# Minibinder mutants against a Pseudomonas phage tail assembly chaperone

The target was a phage tail assembly chaperone family protein (TAC) from Pseudomonas.

Target sequence: MELNIKSLDAAGAFVGLPVKKDIEWFSGGKKQKATVYIRLDSFQEMNRRWEDQGRGVDVFASRIAHGTCKKDGSPVFTVEDVLGTGATGRGPLCAQLTLALLDALNEVNGIKQDEAEKK

Starting minibinder: SSEEERRRFYRERLRRVLRGFRQSGPDNAEFLESLIRAVKAEGDTEEARVQVEILESLLRAVKRERARRAQ

Structure prediction before any mutation:
Amino acid sequence: MELNIKSLDAAGAFVGLPVKKDIEWFSGGKKQKATVYIRLDSFQEMNRRWEDQGRGVDVFASRIAHGTCKKDGSPVFTVEDVLGTGATGRGPLCAQLTLALLDALNEVNGIKQDEAEKK
Amino acid sequence: SSEEERRRFYRERLRRVLRGFRQSGPDNAEFLESLIRAVKAEGDTEEARVQVEILESLLRAVKRERARRAQ
Repeated sequence: MELNIKSLDAAGAFVGLPVKKDIEWFSGGKKQKATVYIRLDSFQEMNRRWEDQGRGVDVFASRIAHGTCKKDGSPVFTVEDVLGTGATGRGPLCAQLTLALLDALNEVNGIKQDEAEKK
Repeated sequence: SSEEERRRFYRERLRRVLRGFRQSGPDNAEFLESLIRAVKAEGDTEEARVQVEILESLLRAVKRERARRAQ
């Protein structure tokens, strides 16, 4: 293969597009549903989490903020949105939605390793 | 009932999340402790009390397992 963008793209050398996930959680006794896109792990995404960890940012908030996006790839959350530490006066993301997002992140990025180890 | 469905849903979700963390994530006890604090801060509702009850039960099990593995 000649080393260029076209041949590398055809060979799958670039990390794939975000994976669509439909998530569910309960709030106020009612089932809530949303669609979120999960970024596939890459050196860039892992590096962002590592930098946040080095600054003492909550590992789960960093994972959610950097690992989730809209269909067009734009962010859904900042780290501040997840923690409720921004200037908006909103509290943190509720626990049920936090778990739903972590579950989805694990399913997309953690499950490939887990499924290889499961019977 | 719908309440039983929500409890089962929550418990199963927790088990999946914790299982993923055991292989590549942070300490499960620290995660559960943080989550308990977050749920309590959301309010003192029946739903929150049920969640804390489930979380505290799981936290005790995690701590017992870690104690056994340290032997």

Every structure and binding outcome here was computed, and none was measured.

## Mutant 1

Leu35 to Ser and Glu42 to Ala, both in binder helix 2, underperformed the starting design in silico. Leu35 had rested against target Ala95 and Leu99, while Glu42 had touched target Cys94 and hydrogen-bonded to the Ala95 backbone. Neither shorter replacement held a contact, and the binder shifted, probably for lack of these supports. The starting design remained the current lead.

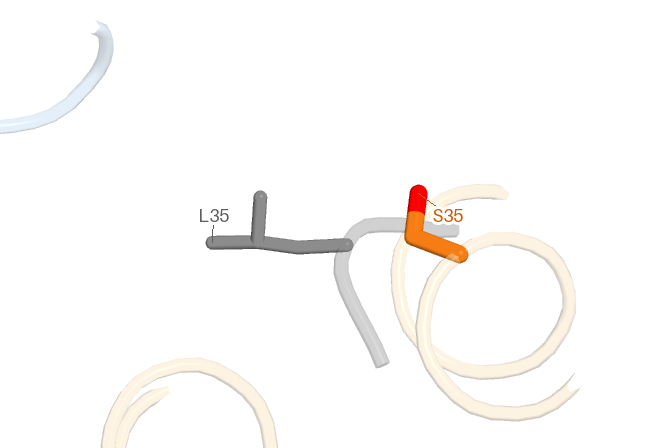
Leu35 to Ser, with the old binder overlaid on the new pose, the old side chain gray and the new orange; target residues, blue in the close-ups, are too distant to appear. These views use one predicted model apiece and draw its polar contacts as dashes; a bond that most other predictions lack is treated as absent in the text.

## Mutant 2

Pro26 to Val, in the binder loop after helix 1, and Ala38 to Gln, in helix 2, were predicted to be highly advantageous. Val26 lay against target Val59, whereas proline had met Phe60. Gln38 reached target Pro92 and Ala95 from a previously idle position, plausibly enlarging the buried surface. The mutations were not tested separately, and both entered the current lead.

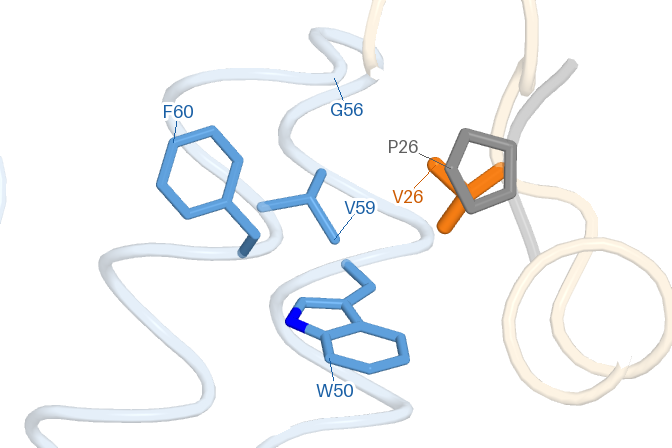
Pro26 to Val, with target Trp50, Gly56, Val59 and Phe60.

## Mutant 3

For Val26 to Thr with Glu47 to Thr, the predicted effect was strongly negative. Binder residue 26 moved from target Val59 to Phe60, and residue 47, in helix 3, lost its hydrogen bond to the target's Gly28 backbone. Threonine resembles valine in shape, but its hydroxyl may suit this nonpolar patch poorly. Neither mutation was kept.

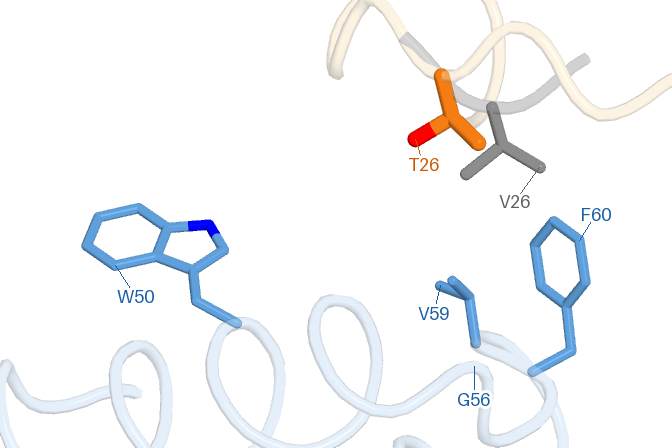
Val26 to Thr, with target Trp50, Gly56, Val59 and Phe60.

## Mutant 4

Glu47 to Trp and Gln51 to Glu, both in binder helix 3, underperformed the current lead in silico. Tryptophan gave up the hydrogen bond to target Gly28 and only grazed Gln96. Glu51 stayed against target Gln96 and added a hydrogen bond to it, but this and small gains elsewhere apparently did not compensate. The pair was dropped.

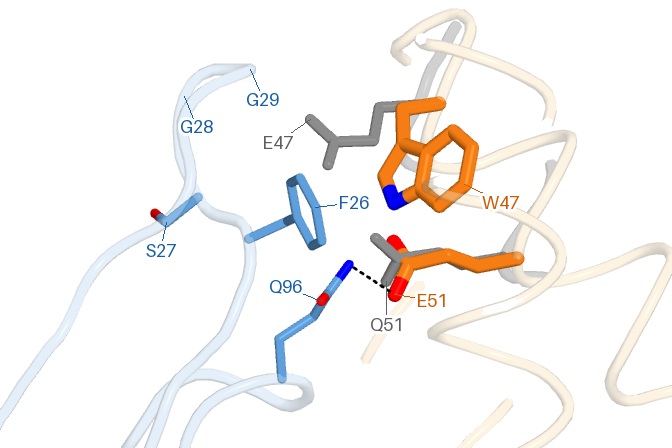
Glu47 to Trp and Gln51 to Glu, with target Phe26, Ser27, Gly28, Gly29 and Gln96.

## Mutant 5

Tyr10 to Asn, Glu47 to Trp and Ser57 to Asp were together predicted to be severely damaging. In binder helix 1, Tyr10 had covered target Gln96 and Leu99, whereas the smaller, polar asparagine merely brushed Phe26 and Gln96. Trp47 again lacked the Gly28 bond, and binder position 57 made no lasting contact either way. The binder moved and its Leu14 left target Leu99, suggesting weakened hydrophobic packing. The current lead stood.

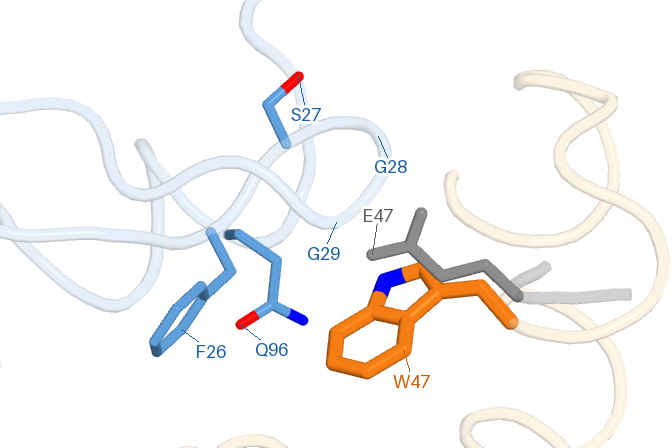
Glu47 to Trp, with target Phe26, Ser27, Gly28, Gly29 and Gln96.

## Mutant 6

Leu14 to Tyr in helix 1, with Arg37 to Tyr in helix 2, underperformed by a wide margin in silico. Tyr14 kept leucine's contact with target Leu99 and hydrogen-bonded to Gln96, while binder position 37 stayed off the interface. However, binder Tyr10 lost target Leu99 and binder Val17 lost target Leu102, so the larger ring may have crowded its neighbors. Both mutations were discarded.

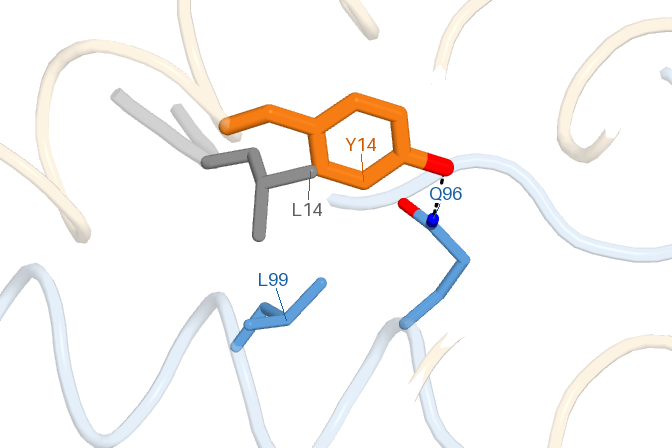
Leu14 to Tyr, with target Gln96 and Leu99.

## Mutant 7

Arg13 to Met and Gly20 to Ala, both in binder helix 1, outperformed the current lead in silico. Methionine surrendered arginine's salt bridge to target Asp103 and hydrogen bond to the Glu24 backbone, yet still lay across Leu99, Ala100 and Asp103. An uncharged chain may be easier to bury there. Ala20 settled against target Asn106, which glycine had hardly reached, and alanine also generally stabilizes helices. Both were carried forward.

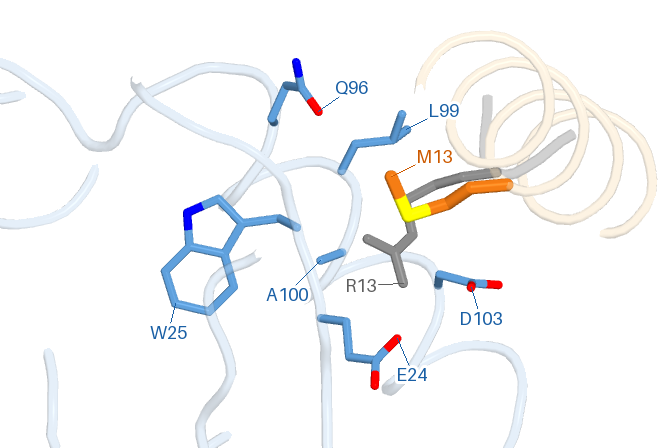
Arg13 to Met, with target Glu24, Trp25, Gln96, Leu99, Ala100 and Asp103.

## Mutant 8

Combining Tyr10 to Asn, Ser24 to Glu and Glu47 to Trp had a strongly negative predicted effect. Glu24, at the end of binder helix 1, formed a new salt bridge with target Arg63. Against that, Asn10 abandoned target Gln96 and Leu99, Trp47 lost the Gly28 bond, and binder Gln51 came away from Gln96. The added charge pair seemingly could not repay these losses, and the current lead was unchanged.

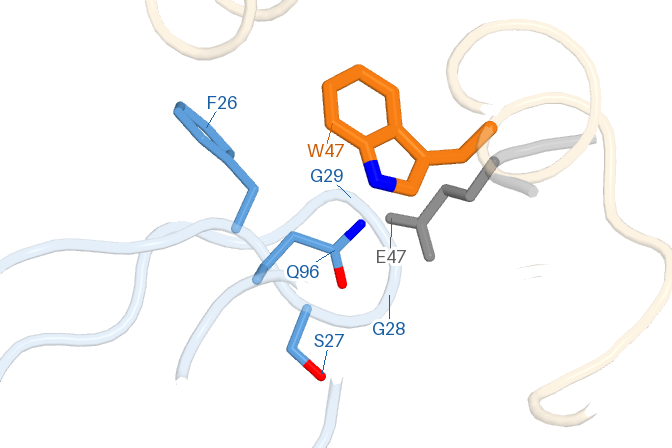
Glu47 to Trp, with target Phe26, Ser27, Gly28, Gly29 and Gln96.

## Mutant 9

Ser34 to Lys with Glu47 to Trp was predicted to be tolerated, performing about as well as the current lead. Lys34, in binder helix 2, formed a salt bridge with target Asp58 where serine had made no stable contact. Trp47 traded the Gly28 hydrogen bond for packing against target Phe26 and Gly28. A gain may have offset a loss, or both may have been neutral. Neither was adopted here.

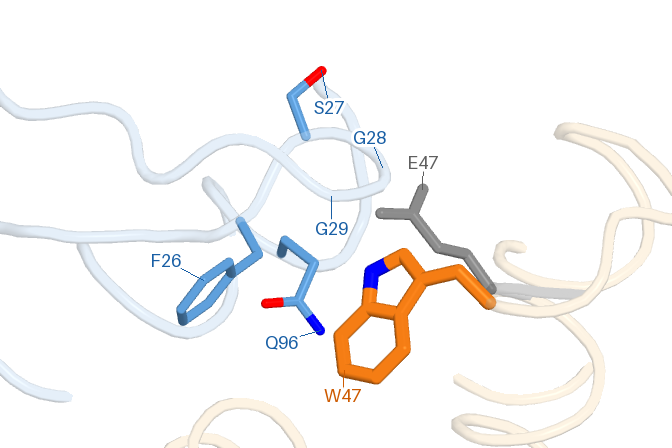
Glu47 to Trp, with target Phe26, Ser27, Gly28, Gly29 and Gln96.

## Mutant 10

Arg6 to Leu, Arg16 to Ile and Gln38 to Leu were predicted to be very damaging as a set. In the current lead, Arg6 touched target Phe26, Arg16 paired with Asp103, and Gln38 touched Ala95 and hydrogen-bonded to the Leu93 backbone. The mutant could not be placed reliably on the target, so its contacts were unknown. Removing the salt bridge was one possible cause, and the set was rejected.

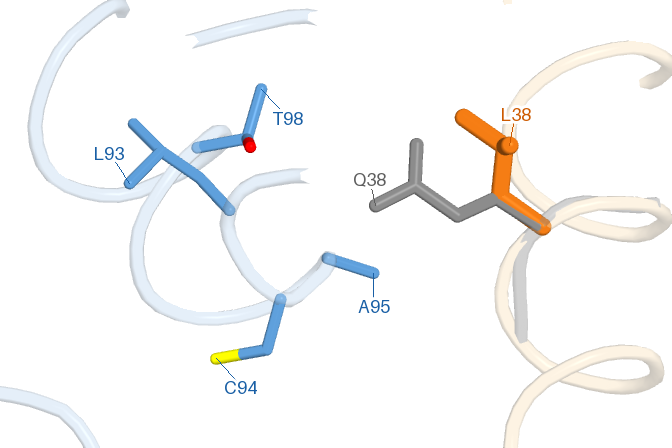
Gln38 to Leu, overlaid on the earlier design's pose, with target Leu93, Cys94, Ala95 and Thr98.

## Mutant 11

Glu42 to Gln and Glu47 to Gln greatly underperformed in silico. Binder Gln42 still touched target Cys94 but lost the hydrogen bond to the Ala95 backbone, and Gln47 lost the one to Gly28. Glutamine preserves length while removing charge, which suggested that a carboxylate, a strong acceptor for backbone NH groups, mattered at one or both sites. The glutamates were retained.

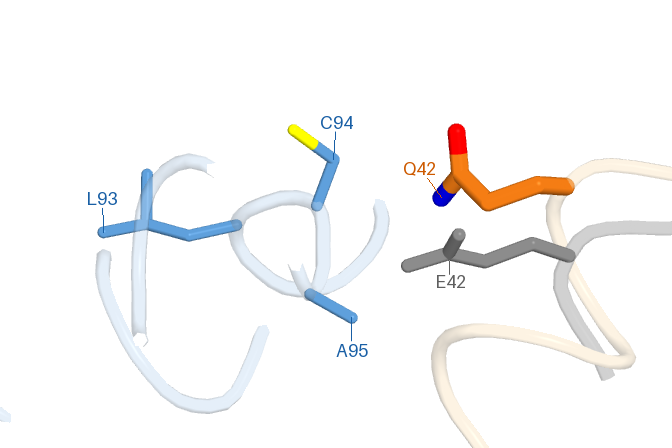
Glu42 to Gln, with target Leu93, Cys94 and Ala95.

## Mutant 12

The predicted effect of Gln38 to Asn and Glu42 to Arg, in binder helix 2, was sharply negative. Asn38 kept the bond to the target's Leu93 backbone and added one to Ala95, while Arg42 bonded to the Pro92 backbone in place of Ala95. The binder shifted, so these hydrogen bonds may have come at the expense of overall fit. The current lead was kept.

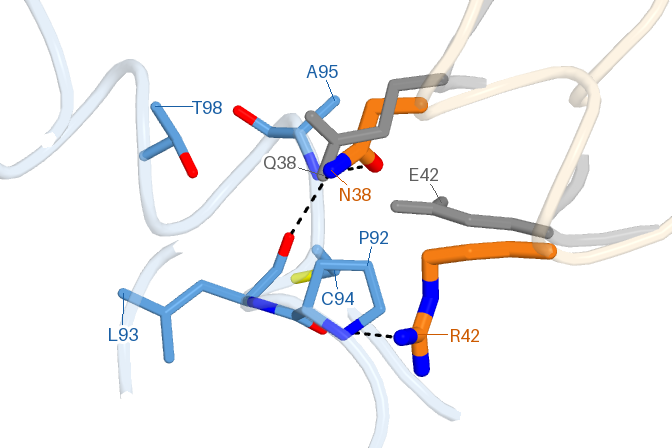
Gln38 to Asn and Glu42 to Arg, with target Pro92, Leu93, Cys94, Ala95 and Thr98.

## Mutant 13

Arg16 to Tyr, Val39 to Trp and Glu42 to Asp fell far below the current lead in silico and were set aside. No dependable binding arrangement emerged, leaving the cause uncertain. Tyrosine could not reproduce the salt bridge to target Asp103, and aspartate may have been too short to reach the Ala95 backbone. Tryptophan also added considerable bulk to binder helix 2, where Val39 had only skimmed target Ala95.

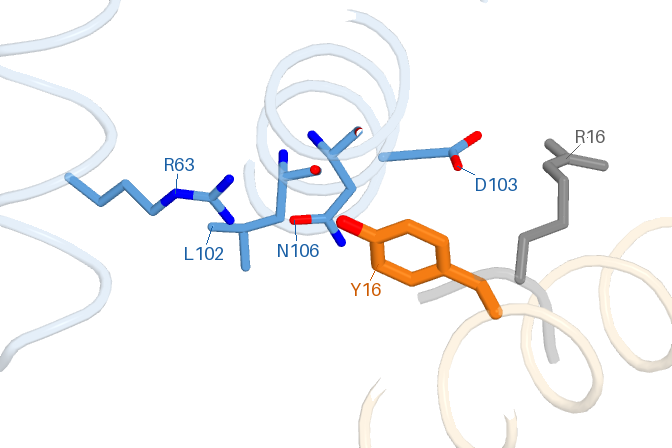
Arg16 to Tyr, overlaid on the earlier design's pose, with target Arg63, Leu102, Asp103 and Asn106.

## Mutant 14

Arg6 to Gly, Phe9 to Leu and Met13 to Lys, all in binder helix 1, were predicted to be highly damaging. Gly6 nearly lost target Phe26, and Leu9 kept Phe26 but no longer reached Glu24. Lys13 bonded to the target's Glu24 backbone but left Asp103, placing a charge beside Leu99 and Ala100. Thinner packing, partial burial of that charge and a helix loosened by glycine could each have contributed. None was kept.

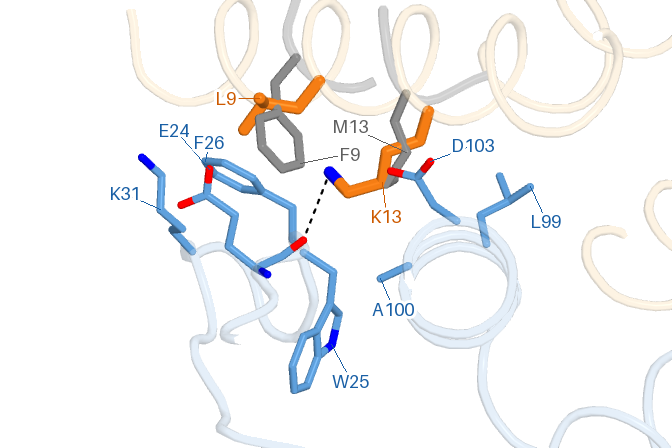
Met13 to Lys and Phe9 to Leu, with target Glu24, Trp25, Phe26, Lys31, Leu99, Ala100 and Asp103.

## Mutant 15

Leu14 to Tyr with Gln51 to Asn underperformed heavily in silico. Tyr14 stayed on target Leu99, but binder Tyr10 again lost that residue and met target Phe26, reinforcing the suspicion of crowding. The shorter Asn51 scarcely reached target Gln96, against which glutamine had packed. The current lead stayed in place.

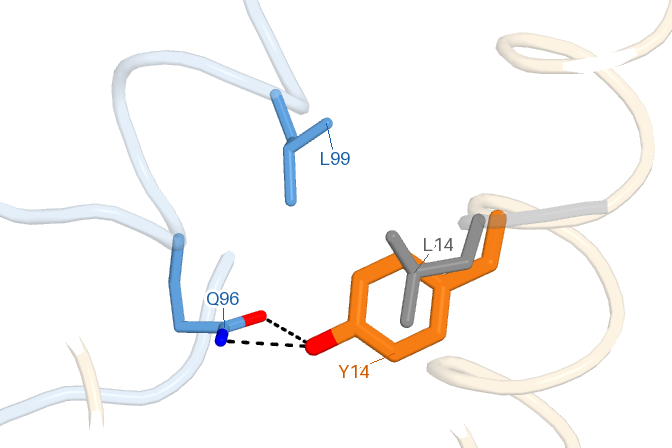
Leu14 to Tyr, with target Gln96 and Leu99.

## Mutant 16

Ser34 to Lys, Leu35 to Met and Gln38 to Leu, along binder helix 2, were predicted to be advantageous. Lys34 restored the salt bridge to target Asp58 seen in mutant 9 and also lay against Phe60. Met35 preserved the contact with target Ala95. Leu38 gave up the bond to the target's Leu93 backbone and covered Pro92 as well as Ala95, a plausible nonpolar match. Its presence here indicated that Leu38 was unlikely to explain mutant 10 alone. All three joined the current lead.

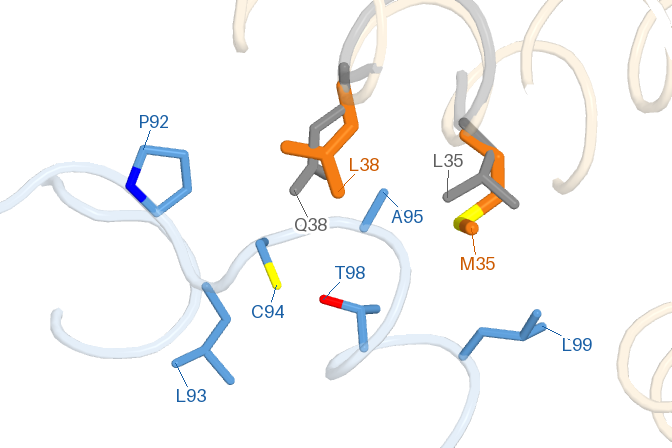
Gln38 to Leu and Leu35 to Met, with target Pro92, Leu93, Cys94, Ala95, Thr98 and Leu99.

## Mutant 17

With Met35 to Val and Glu47 to Trp, the predicted effect was negative. The shorter, branched Val35 touched target Leu99 instead of Ala95, and binder Val17 lost Leu99. Trp47 packed against target Phe26, whereas Glu47 had only grazed Gly28, Gly29 and Gln96 in this lead. With no hydrogen bond to lose at position 47, disturbed packing seemed the likelier explanation. The pair was not retained.

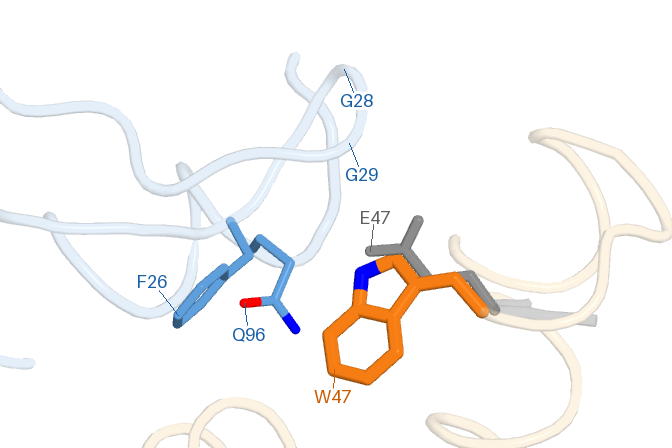
Glu47 to Trp, with target Phe26, Gly28, Gly29 and Gln96.

## Mutant 18

Tyr10 to Asn, Val26 to Ile and Glu56 to Gln underperformed the current lead in silico. Ile26 met target Phe60, as valine did in this lead, and position 56 in binder helix 3 remained clear of the target. Asn10 again forfeited the packing against target Gln96 and Leu99, and binder Gln51 also lost Gln96. The missing ring was the likeliest cause, though it was never tested alone. These mutations were dropped.

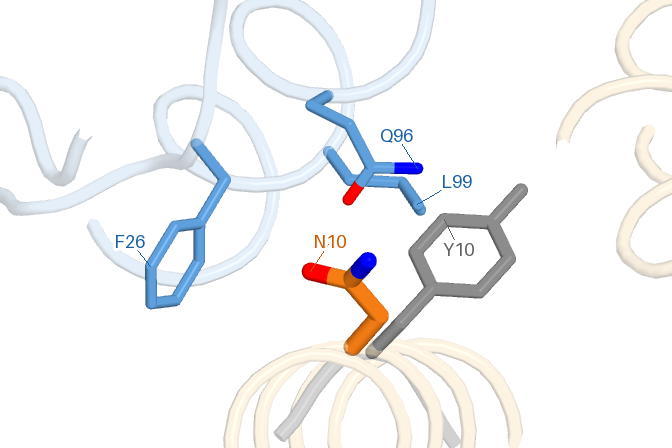
Tyr10 to Asn, with target Phe26, Gln96 and Leu99.

## The best design and what the predictions favored

Mutant 16 was the best overall and far outperformed the starting design in silico, with a confidently modelled interface. It carried Arg13 to Met, Gly20 to Ala, Pro26 to Val, Ser34 to Lys, Leu35 to Met and Ala38 to Leu (by way of Gln).

Final sequence: SSEEERRRFYREMLRRVLRAFRQSGVDNAEFLEKMIRLVKAEGDTEEARVQVEILESLLRAVKRERARRAQ

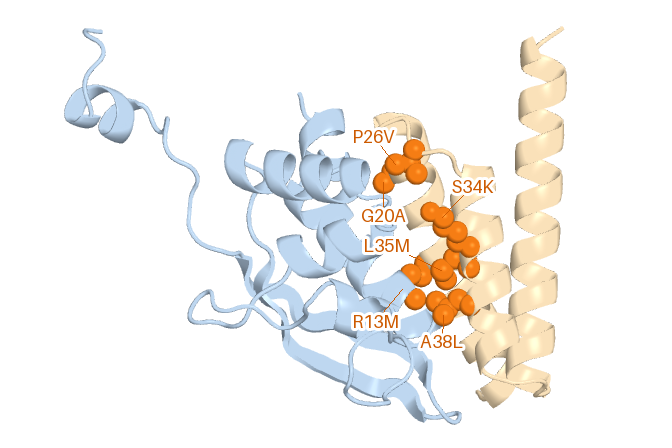
The final complex, with the target pale blue, the binder pale orange and side chains that differ from the start as orange spheres.

The predictions favored close, largely nonpolar coverage of the target helix bearing Ala95, Leu99 and Leu102. On the binder, that meant an aromatic ring at position 10, Met13, Leu14, Val17 and Phe31 around target Leu99, with Met35 and Leu38 over Ala95. Binder Phe21, Val26 and Phe31 covered target Phe60, Ala20 met Asn106, and Arg6 and Phe9 lay against Phe26.

Favored polar contacts flanked this core: binder Arg16 with target Asp103, Lys34 with Asp58, Gln51 with Gln96, and Glu42 with the Ala95 backbone. Every mutant that replaced Glu42 or Arg16 underperformed, and none that replaced Glu47 improved on its lead.

Because mutations always came in groups, individual preferences remained inferences. The predictions argued against a small polar residue at binder position 10, a bulky ring at 14, a positive charge at 13, a hydroxyl at 26, and shorter side chains at 35 or 51. They favored preserving the packing around target Leu99 and Ala95 over adding a hydrogen bond or salt bridge at its expense.